The surface this antibody Fv covers on its target, a YchJ-like middle NTF2-like domain-containing protein from Sphingobacterium, is mostly helical, with adjoining loops and strands. It mixes aromatic side chains with lysines, arginines and polar amides. All structures and effects here come from a model's assessment of the predicted interface, and none is measured.

Target sequence: MIKANDACPCCSGSAFSECCQLIHLSPAKAQTAEALMRARYSAFATADIDFLYNTYHPTTKRFQNKNSIRQWAMENKWMQLVILKSTIHTVEFEAHYLDANMEVQVHHEKSTFKKQGELWYYVDGH

Starting Fv: VH: QVQLVQSGAEVKKPGSSVKVSCKASGYSFTDSYWEWVRQAPGQGLEWMGIIAPKDDYTDYNQRFKGRVTITADESTSTAYMELSSLRSEDTAVYYCARGDSDESDVPELWGQGTLVTVSS VL: DIVMTQTPLSLSVTPGQPASISCRSSQSRLGQYGRQPLHWYLQKPGQSPQLLIYEASNRASGVPDRFSGSGSGTDFTLKISRVEAEDVGVYYCMQSVQSPLTFGQGTKLEIK

Co-folded model of the target and the binder:
Amino acid sequence: MIKANDACPCCSGSAFSECCQLIHLSPAKAQTAEALMRARYSAFATADIDFLYNTYHPTTKRFQNKNSIRQWAMENKWMQLVILKSTIHTVEFEAHYLDANMEVQVHHEKSTFKKQGELWYYVDGH
Amino acid sequence: QVQLVQSGAEVKKPGSSVKVSCKASGYSFTDSYWEWVRQAPGQGLEWMGIIAPKDDYTDYNQRFKGRVTITADESTSTAYMELSSLRSEDTAVYYCARGDSDESDVPELWGQGTLVTVSS
Amino acid sequence: DIVMTQTPLSLSVTPGQPASISCRSSQSRLGQYGRQPLHWYLQKPGQSPQLLIYEASNRASGVPDRFSGSGSGTDFTLKISRVEAEDVGVYYCMQSVQSPLTFGQGTKLEIK
């Protein structure tokens, strides 16, 4: 379990309470697509499924399943987030994790984000 | 027991509109969607659109753009699908459907279907 | 739109024999986060569609274990280990990756 004073899972170098936890408590504090991406990675690491589900953009939220998200978050041990490239609306990253067989895996994704009102939303990734 | 009960069969003339209702009973899901699917006689299933009232979201299959309107009334647990400018090829059984749990993001619960016949 | 292609379109099976239906997607990587948002429905004569398999391999509630699903990426299979008379109807695959939701053409299963 990640505690408030632990290093943030997103690998920003800040404490969780000063980084992604602020965004988990108030999503409007994500000022950029990258900030939301880091908060979503930390939500996988802390199994905050409601944050993950509710930060999907409405166009894609319909196609998500909370139990599937929960299984993915809980079956893997999340080890490191590496941001490769960020633009205003995209984040390309690698998530390094141990799978259920204790094998190291790397999930590479270029994620697309949109801002609607004061909030950033995750749209999809490839 | 959760059920989706649809309005009865209708016979319509070309150029008119039809509005099919779908009422949920015994339903208490969070985060639920209403979807509409049609099936022409002897044909396969064709998705028409979705309404997600909690997200203030609707989306339609582009082949029905401009002719289909999906609405919902949460106070009566009822969804509606209206198809305008009817043509003979719109003769079909119209189904409403919903997912019934957090475990599935697909239509699991289906109404009994409403036959709409479009003929001169 | 994602096109879902089923084979065969018609299948005639002796009771007690196995059956297999394939579904192919026009796009790779249907799912995210290890998901396979590919689903199977059965429409028995005169009935509404009923969900059989969701997420490629999970049986819906009340579905007998003679039904199984498998596959990933673009290729998916529904298998019936021993066909029974009540299994007659039309089988559809469906993707839920993106709008519009799309179904395969259907596979009609009949008893010989």
């Amino acid at each position: 379990m990640i505690k408030a004073n632990d290093a943030c899972p997103c690998c920003s170098g800040s404490a969780f309470s000063e980084c992604c936890q602020l965004i988990h408590l108030s999503p409007a504090k994500a000022q950029t697509a990258e900030a939301l991406m880091r908060a979503r990675y930390s939500a996988f690491a802390t199994a905050d499924i409601d944050f993950l589900y509710n930060t999907y953009h409405p166009t894609t939220k319909r196609f998500q399943n909370k139990n599937s998200i929960r299984q993915w978050a809980m079956e893997n041990k999340w080890m490191q987030l590496v941001i490769l490239k960020s633009t205003i609306h995209t984040v390309e990253f690698e998530a390094h994790y141990l799978d259920a067989n204790m094998e190291v895996q790397v999930h590479h994704e270029k994620s697309t984000f949109k801002k609607q009102g004061e909030l950033w939303y995750y749209v999809d990734g490839h | 027991q959760v059920q989706l009960v649809q309005s009865g069969a209708e016979v319509k003339k070309p150029g008119s509109s039809v509005k099919v209702s779908c009422k949920a009973s015994g339903y208490s899901f969070t985060d639920s969607y209403w979807e509409w699917v049609r099936q022409a006689p002897g044909q396969g299933l064709e998705w028409m659109g979705i309404i997600a009232p909690k997200d203030d979201y609707t989306d339609y299959n582009q082949r029905f753009k401009g002719r289909v309107t999906i609405t919902a009334d949460e106070s009566t647990s009822t969804a509606y699908m209206e198809l305008s400018s009817l043509r003979s090829e719109d003769t079909a059984v119209y189904y409403c459907a919903r997912g019934d749990s957090d475990e599935s993001d697909v239509p699991e619960l289906w109404g009994q279907g409403t036959l709409v016949t479009v003929s001169s | 739109d994602i096109v879902m292609t089923q084979t065969p379109l018609s299948l005639s099976v002796t009771p007690g024999q196995p059956a297999s239906i394939s579904c192919r997607s026009s796009q790779s990587r249907l799912g995210q986060y290890g998901r396979q948002p590919l689903h199977w429905y059965l429409q028995k004569p005169g009935q509404s569609p009923q969900l059989l398999i969701y997420e490629a391999s999970n049986r819906a509630s009340g579905v007998p274990d003679r039904f199984s699903g498998s596959g990933s990426g673009t290729d998916f299979t529904l298998k019936i280990s021993r066909v029974e008379a009540e299994d007659v109807g039309v089988y559809y695959c469906m993707q839920s990756v993106q709008s519009p939701l799309t179904f395969g053409q259907g596979t009609k299963l009949e008893i010989k």

Binder residues carry H: for the heavy chain or L: for the light chain, and target residues have no prefix. Numbering is sequential along each chain rather than by an antibody scheme. In the starting design, H:Y33, H:E35 and H:I50 gather around R62, CDR-H2 covers P58, T59 and K61, CDR-H3 runs past Q64 and N65, and CDR-L1 reaches F44 and W72. Each variant is built on and compared with the incumbent, the best design so far.

The first variant, L:Y33L in CDR-L1, gives a large predicted loss. The tyrosine rests against the target's F44 and W72, whereas the leucine variant cannot be placed on the target with confidence. Leucine is hydrophobic but shorter and branched, which suggests that this aromatic patch prefers a broad, flat ring.

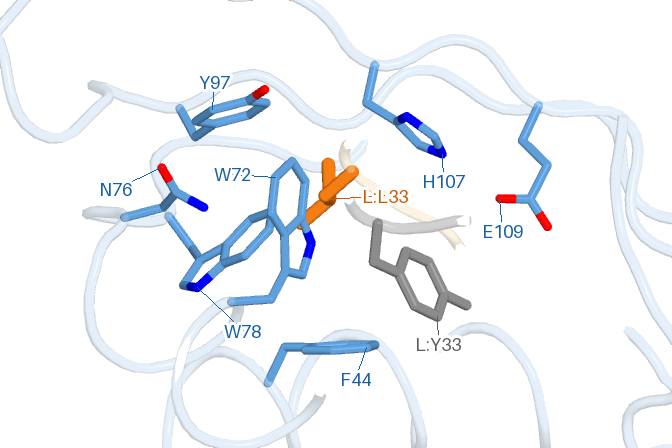
L:Y33L is laid onto the earlier design's pose near F44 and W72, with the old side chain gray, the new one orange and target residues blue. Dashes in these pictures mark polar contacts in a single prediction; the description keeps to bonds found in a majority of the models.

With L:Y33H at the same position, predicted binding is weaker. Again no reliable pose emerges to show what becomes of the packing against F44 and W72. Histidine keeps a flat ring, but a smaller and more polar one, so aromatic character alone seems insufficient. The starting design remains the incumbent.

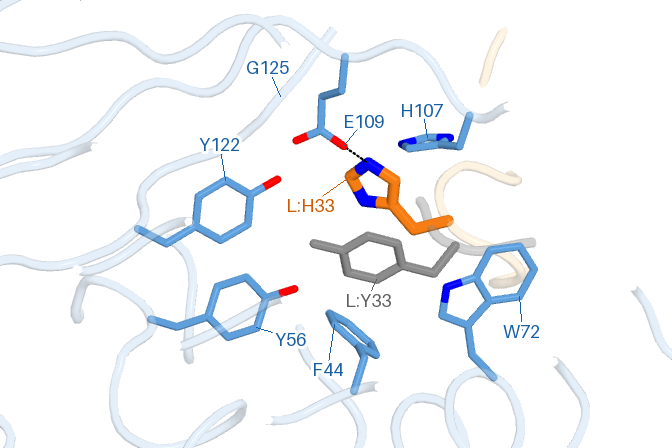
L:Y33H is shown with the target's F44, Y56 and W72.

H:D102E, in CDR-H3, is predicted to be advantageous. The aspartate only grazes K66 and N67, while the glutamate packs against K66, shares a main-chain hydrogen bond with N67 and forms a salt bridge with R70. The extra methylene probably brings the same negative charge within reach of the arginine. Although the backbone of H:E103 loses its hydrogen bond to N65, this variant becomes the incumbent.

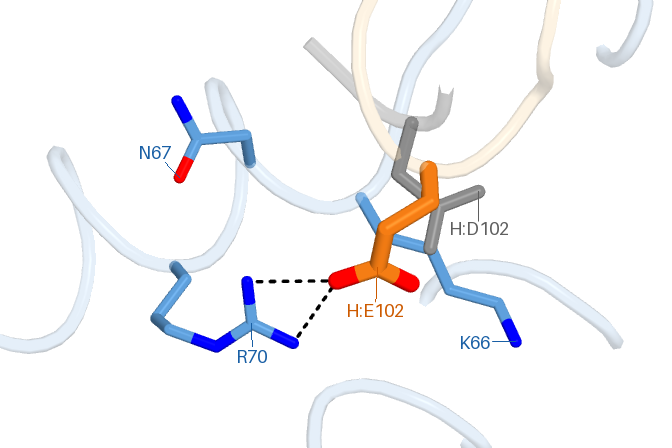
H:D102E is shown with the target's K66, N67 and R70.

Combining H:D31E, L:Y33I, L:S99Y and L:L101D makes the modelled interaction much weaker. In the incumbent, L:Y33 lies against F44 and W72 and hydrogen-bonds to Y56, L:L101 leans on R62, and the other two positions make only glancing contact. The variant has no dependable pose. Removing the tyrosine ring is a plausible cause, given the earlier substitutions there, but the four effects cannot be separated. None of the mutations is kept.

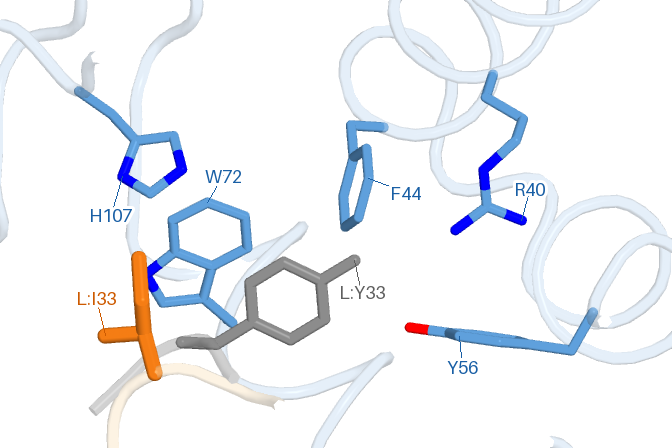
L:Y33I is shown among the target's F44, Y56 and W72.

A variant carrying H:Y33W, H:Y57H, H:D105I and L:L101W is less likely to bind, by the model. H:H57 still covers P58 and T59, H:I105 extends its position's packing from F63 to Q64 and N65, and L:W101 meets F63 where the leucine meets R62. H:W33 has no consistent partner, R62 trades its salt bridge with H:E35 for one with H:D59, and H:E102 rearranges its bonds to K66 and N67. Bulkier rings may disturb the setting of R62, though no single mutation can be blamed. The incumbent stays.

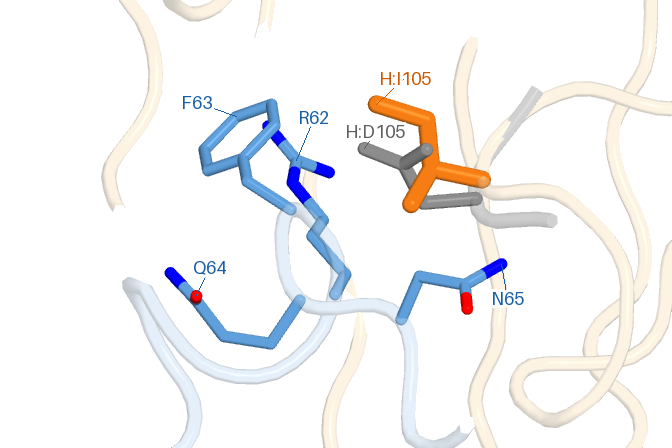
H:D105I is shown along the target stretch from R62 to N65.

H:S101E, in CDR-H3, brings a predicted gain. The serine touches Y53 and makes a main-chain hydrogen bond with K66, whereas the glutamate forms a salt bridge with that lysine. H:E102 takes over the main-chain bond, and H:E103 and H:S104 gain hydrogen bonds to N67 and Y53, respectively. Adjacent glutamates now answer the positive charges of K66 and R70, a likely reason for the gain. The mutation is carried forward.

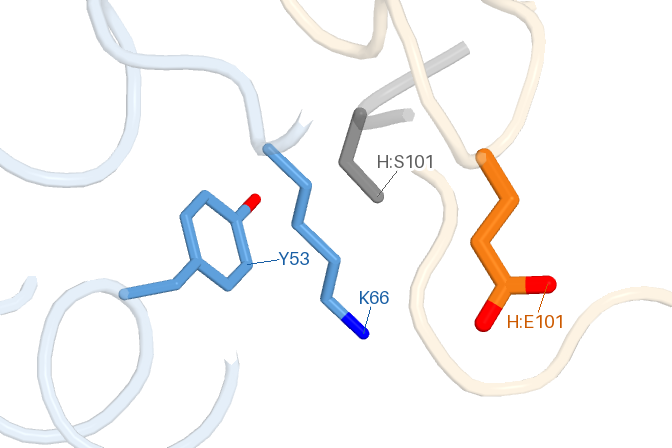
H:S101E is shown beside the target's Y53 and K66.

Together, H:Y33F, H:E102D, H:S104W and L:G31V are predicted to be very damaging. Phenylalanine keeps the packing against R62 but lacks the hydroxyl for bonding to Y53. Aspartate gives up the R70 salt bridge and the main-chain bonds with K66 and N67. Tryptophan replaces the serine's hydrogen bonds to Y53 and Q64 with packing against Y53, while L:V31, like the glycine, has no lasting contact. The lost polar bonds may jointly explain the result, and the set is dropped.

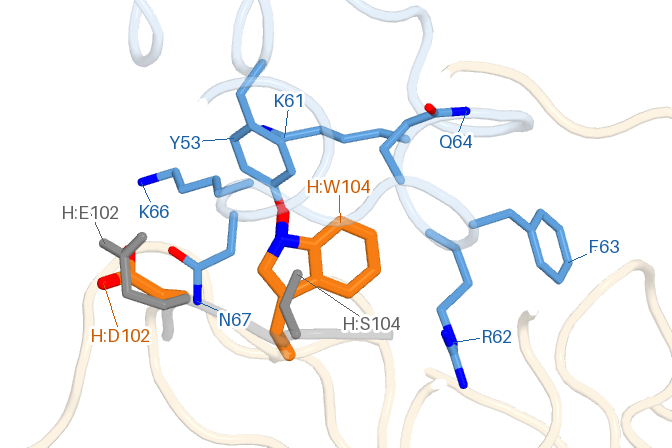
H:E102D and H:S104W are shown with the target's Y53, Q64, K66 and N67.

The next variant combines H:Y33G, H:E101D, L:Q32H and L:R35F, and its predicted binding is much weaker. Glycine leaves Y53 and R62 without the tyrosine's contacts, and the shorter H:D101 no longer pairs with K66. L:H32 loses the glutamine's hydrogen bond to the G125 backbone. L:F35 lies against N65, in place of an arginine that bonds to the F63 backbone and touches S68. Even the unchanged H:E102 loses its bonds to K66, N67 and R70, suggesting that the disruption spreads along CDR-H3. The incumbent is retained.

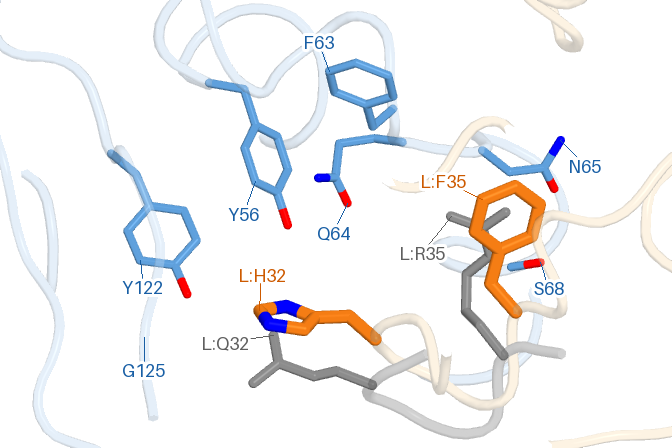
L:R35F and L:Q32H are shown with the target's Y56, F63, N65, S68 and G125.

H:E103Y, in CDR-H3, is predicted to be tolerated, with essentially no change. The glutamate both touches N67 and hydrogen-bonds to it, and the tyrosine keeps only the packing. Meanwhile H:E102 gains a hydrogen bond to the N67 backbone and L:L101 gains contact with F63. These exchanges may offset one another, and the incumbent keeps its glutamate.

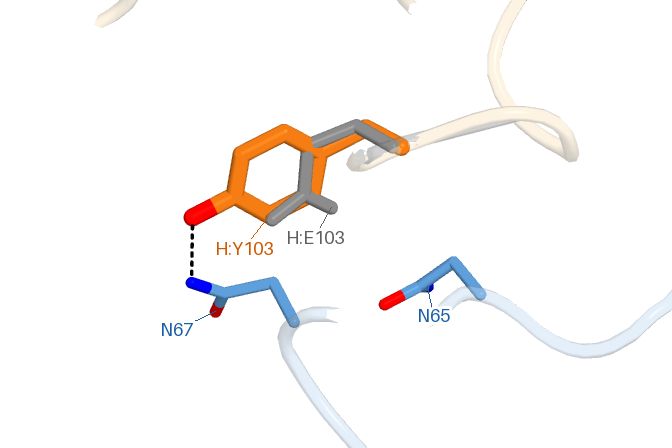
H:E103Y is shown next to the target's N65 and N67.

In CDR-H2, H:Y57D produces a large predicted loss. The tyrosine spreads over P58, T59 and R62, and with aspartate the model finds no convincing placement for the Fv. A nearby arginine might seem to invite an acid, but a short carboxylate is probably a poor substitute for a ring covering proline and threonine. The tyrosine stays.

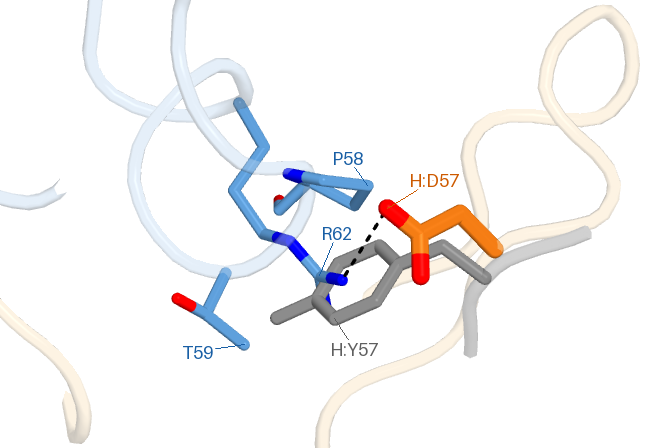
H:Y57D is shown with the target's P58, T59 and R62.

With H:D31G, H:Y33H, H:E35Y and L:R35L, the design is far less likely to bind, by the model. H:D31 is only at the fringe of the interface, but H:Y33 and H:E35 hold R62 through packing and a salt bridge, and L:R35 bonds to the F63 backbone. The variant's pose is too uncertain to describe. Tyrosine cannot supply the glutamate's charge, nor leucine the arginine's side-chain hydrogen bonds, so several losses may add up. The incumbent is unchanged.

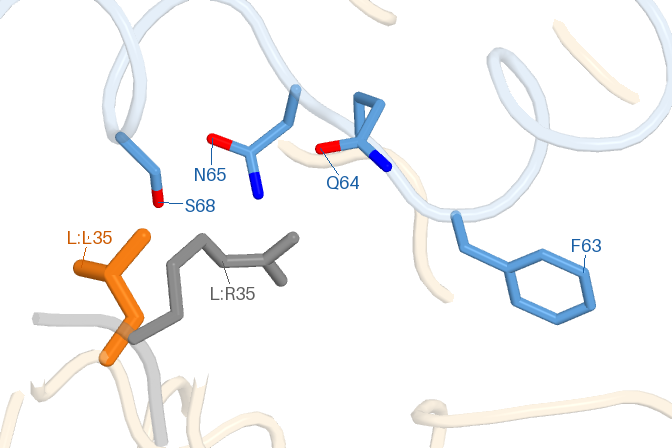
L:R35L is laid onto the earlier design's pose beside the target's F63, Q64, N65 and S68.

When H:T30I, H:E103Y, H:S104W and L:L30P are made together, the modelled interaction gets stronger. Position 30 has no steady partner in either chain, before or after. H:Y103 keeps the packing against N67 and exchanges the hydrogen bond there for one from its backbone to N65. H:W104 merely brushes N65, giving up the serine's bonds to Y53 and Q64. Nearby, H:E101 gains packing against Y53 and K66 and a main-chain bond with K66. CDR-H3 may therefore sit better as a whole, but the contacts do not reveal which mutation is responsible. All four pass into the new incumbent.

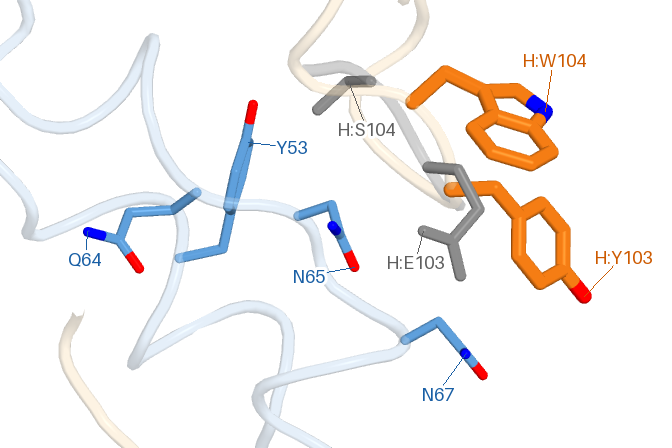
H:E103Y and H:S104W are shown with the target's Y53, Q64, N65 and N67.

H:E102D, now made alone, is predicted to be very damaging. The aspartate finds a salt bridge with K66 and a hydrogen bond from its backbone to N67, but loses the R70 salt bridge and the backbone-to-backbone pairing with K66 and N67. H:D105 and L:L101 also lose contacts with R62. Since the charge is the same, side-chain reach is the likely explanation, in agreement with the earlier H:D102E result. The glutamate is kept.

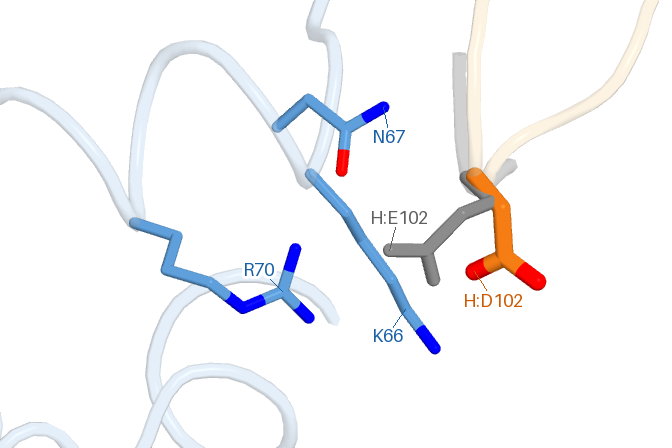
H:E102D is shown with the target's K66, N67 and R70.

L:S99T, in CDR-L3, leaves predicted binding about the same. Serine skims F63, threonine skims both R62 and F63, and H:D105 gains a hydrogen bond to the Q64 backbone. The added methyl group appears too peripheral to matter, and the mutation is not carried forward.

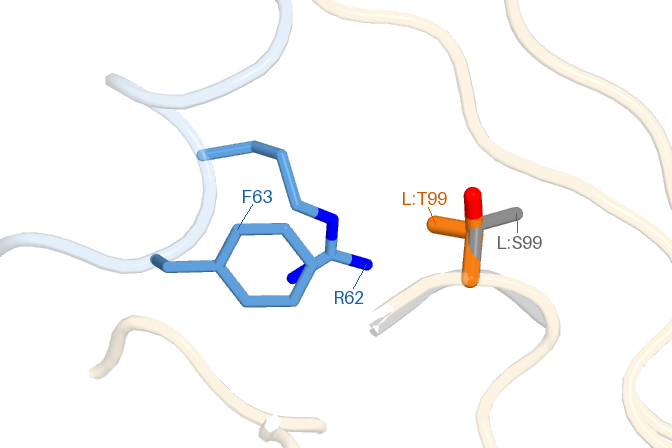
L:S99T is shown near the target's R62 and F63.

H:I50H, in CDR-H2, is predicted to be tolerated, with no clear gain or loss. Histidine packs against R62 as isoleucine does and adds a hydrogen bond to it. H:D105 gains a bond to N65, while L:L101 loses its contact with R62. The new bonds may only repay the lost packing and the cost of burying a polar ring, so the incumbent stands.

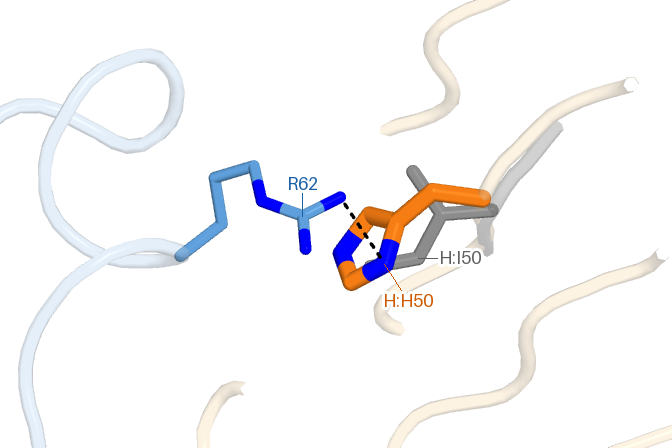
H:I50H is shown against the target's R62.

The best design overall thus carries H:T30I, H:S101E, H:D102E, H:E103Y, H:S104W and L:L30P. Its predicted binding is much stronger than that of the starting design, and its interface is modelled with confidence.

Final Fv: VH: QVQLVQSGAEVKKPGSSVKVSCKASGYSFIDSYWEWVRQAPGQGLEWMGIIAPKDDYTDYNQRFKGRVTITADESTSTAYMELSSLRSEDTAVYYCARGDEEYWDVPELWGQGTLVTVSS VL: DIVMTQTPLSLSVTPGQPASISCRSSQSRPGQYGRQPLHWYLQKPGQSPQLLIYEASNRASGVPDRFSGSGSGTDFTLKISRVEAEDVGVYYCMQSVQSPLTFGQGTKLEIK

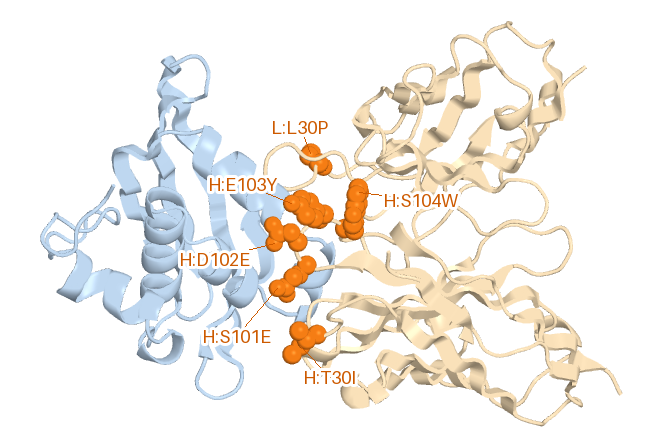
The whole final complex is shown with the target pale blue, the binder pale orange and the side chains that differ from the start as orange spheres.

Against this target, the predictions favor long acidic side chains in CDR-H3: H:E101 for K66 and H:E102 for R70, with the loop's backbone paired to K66 and N67. They also favor tyrosine rings on two patches, L:Y33 against F44, I69 and W72, and H:Y57 over P58 and T59. Single mutations support all four choices. H:Y33 and H:E35 give R62 a ring and a countercharge, while L:Q32 and L:R35 supply hydrogen bonds, though these four are changed only in combinations and their individual weight is less certain. There is some latitude at H:50, H:103 and L:99, where the single substitutions tried are neutral. The changes to avoid are shortening H:E102, replacing L:Y33 with a smaller side chain, putting aspartate in place of H:Y57, and altering several partners of R62 at once.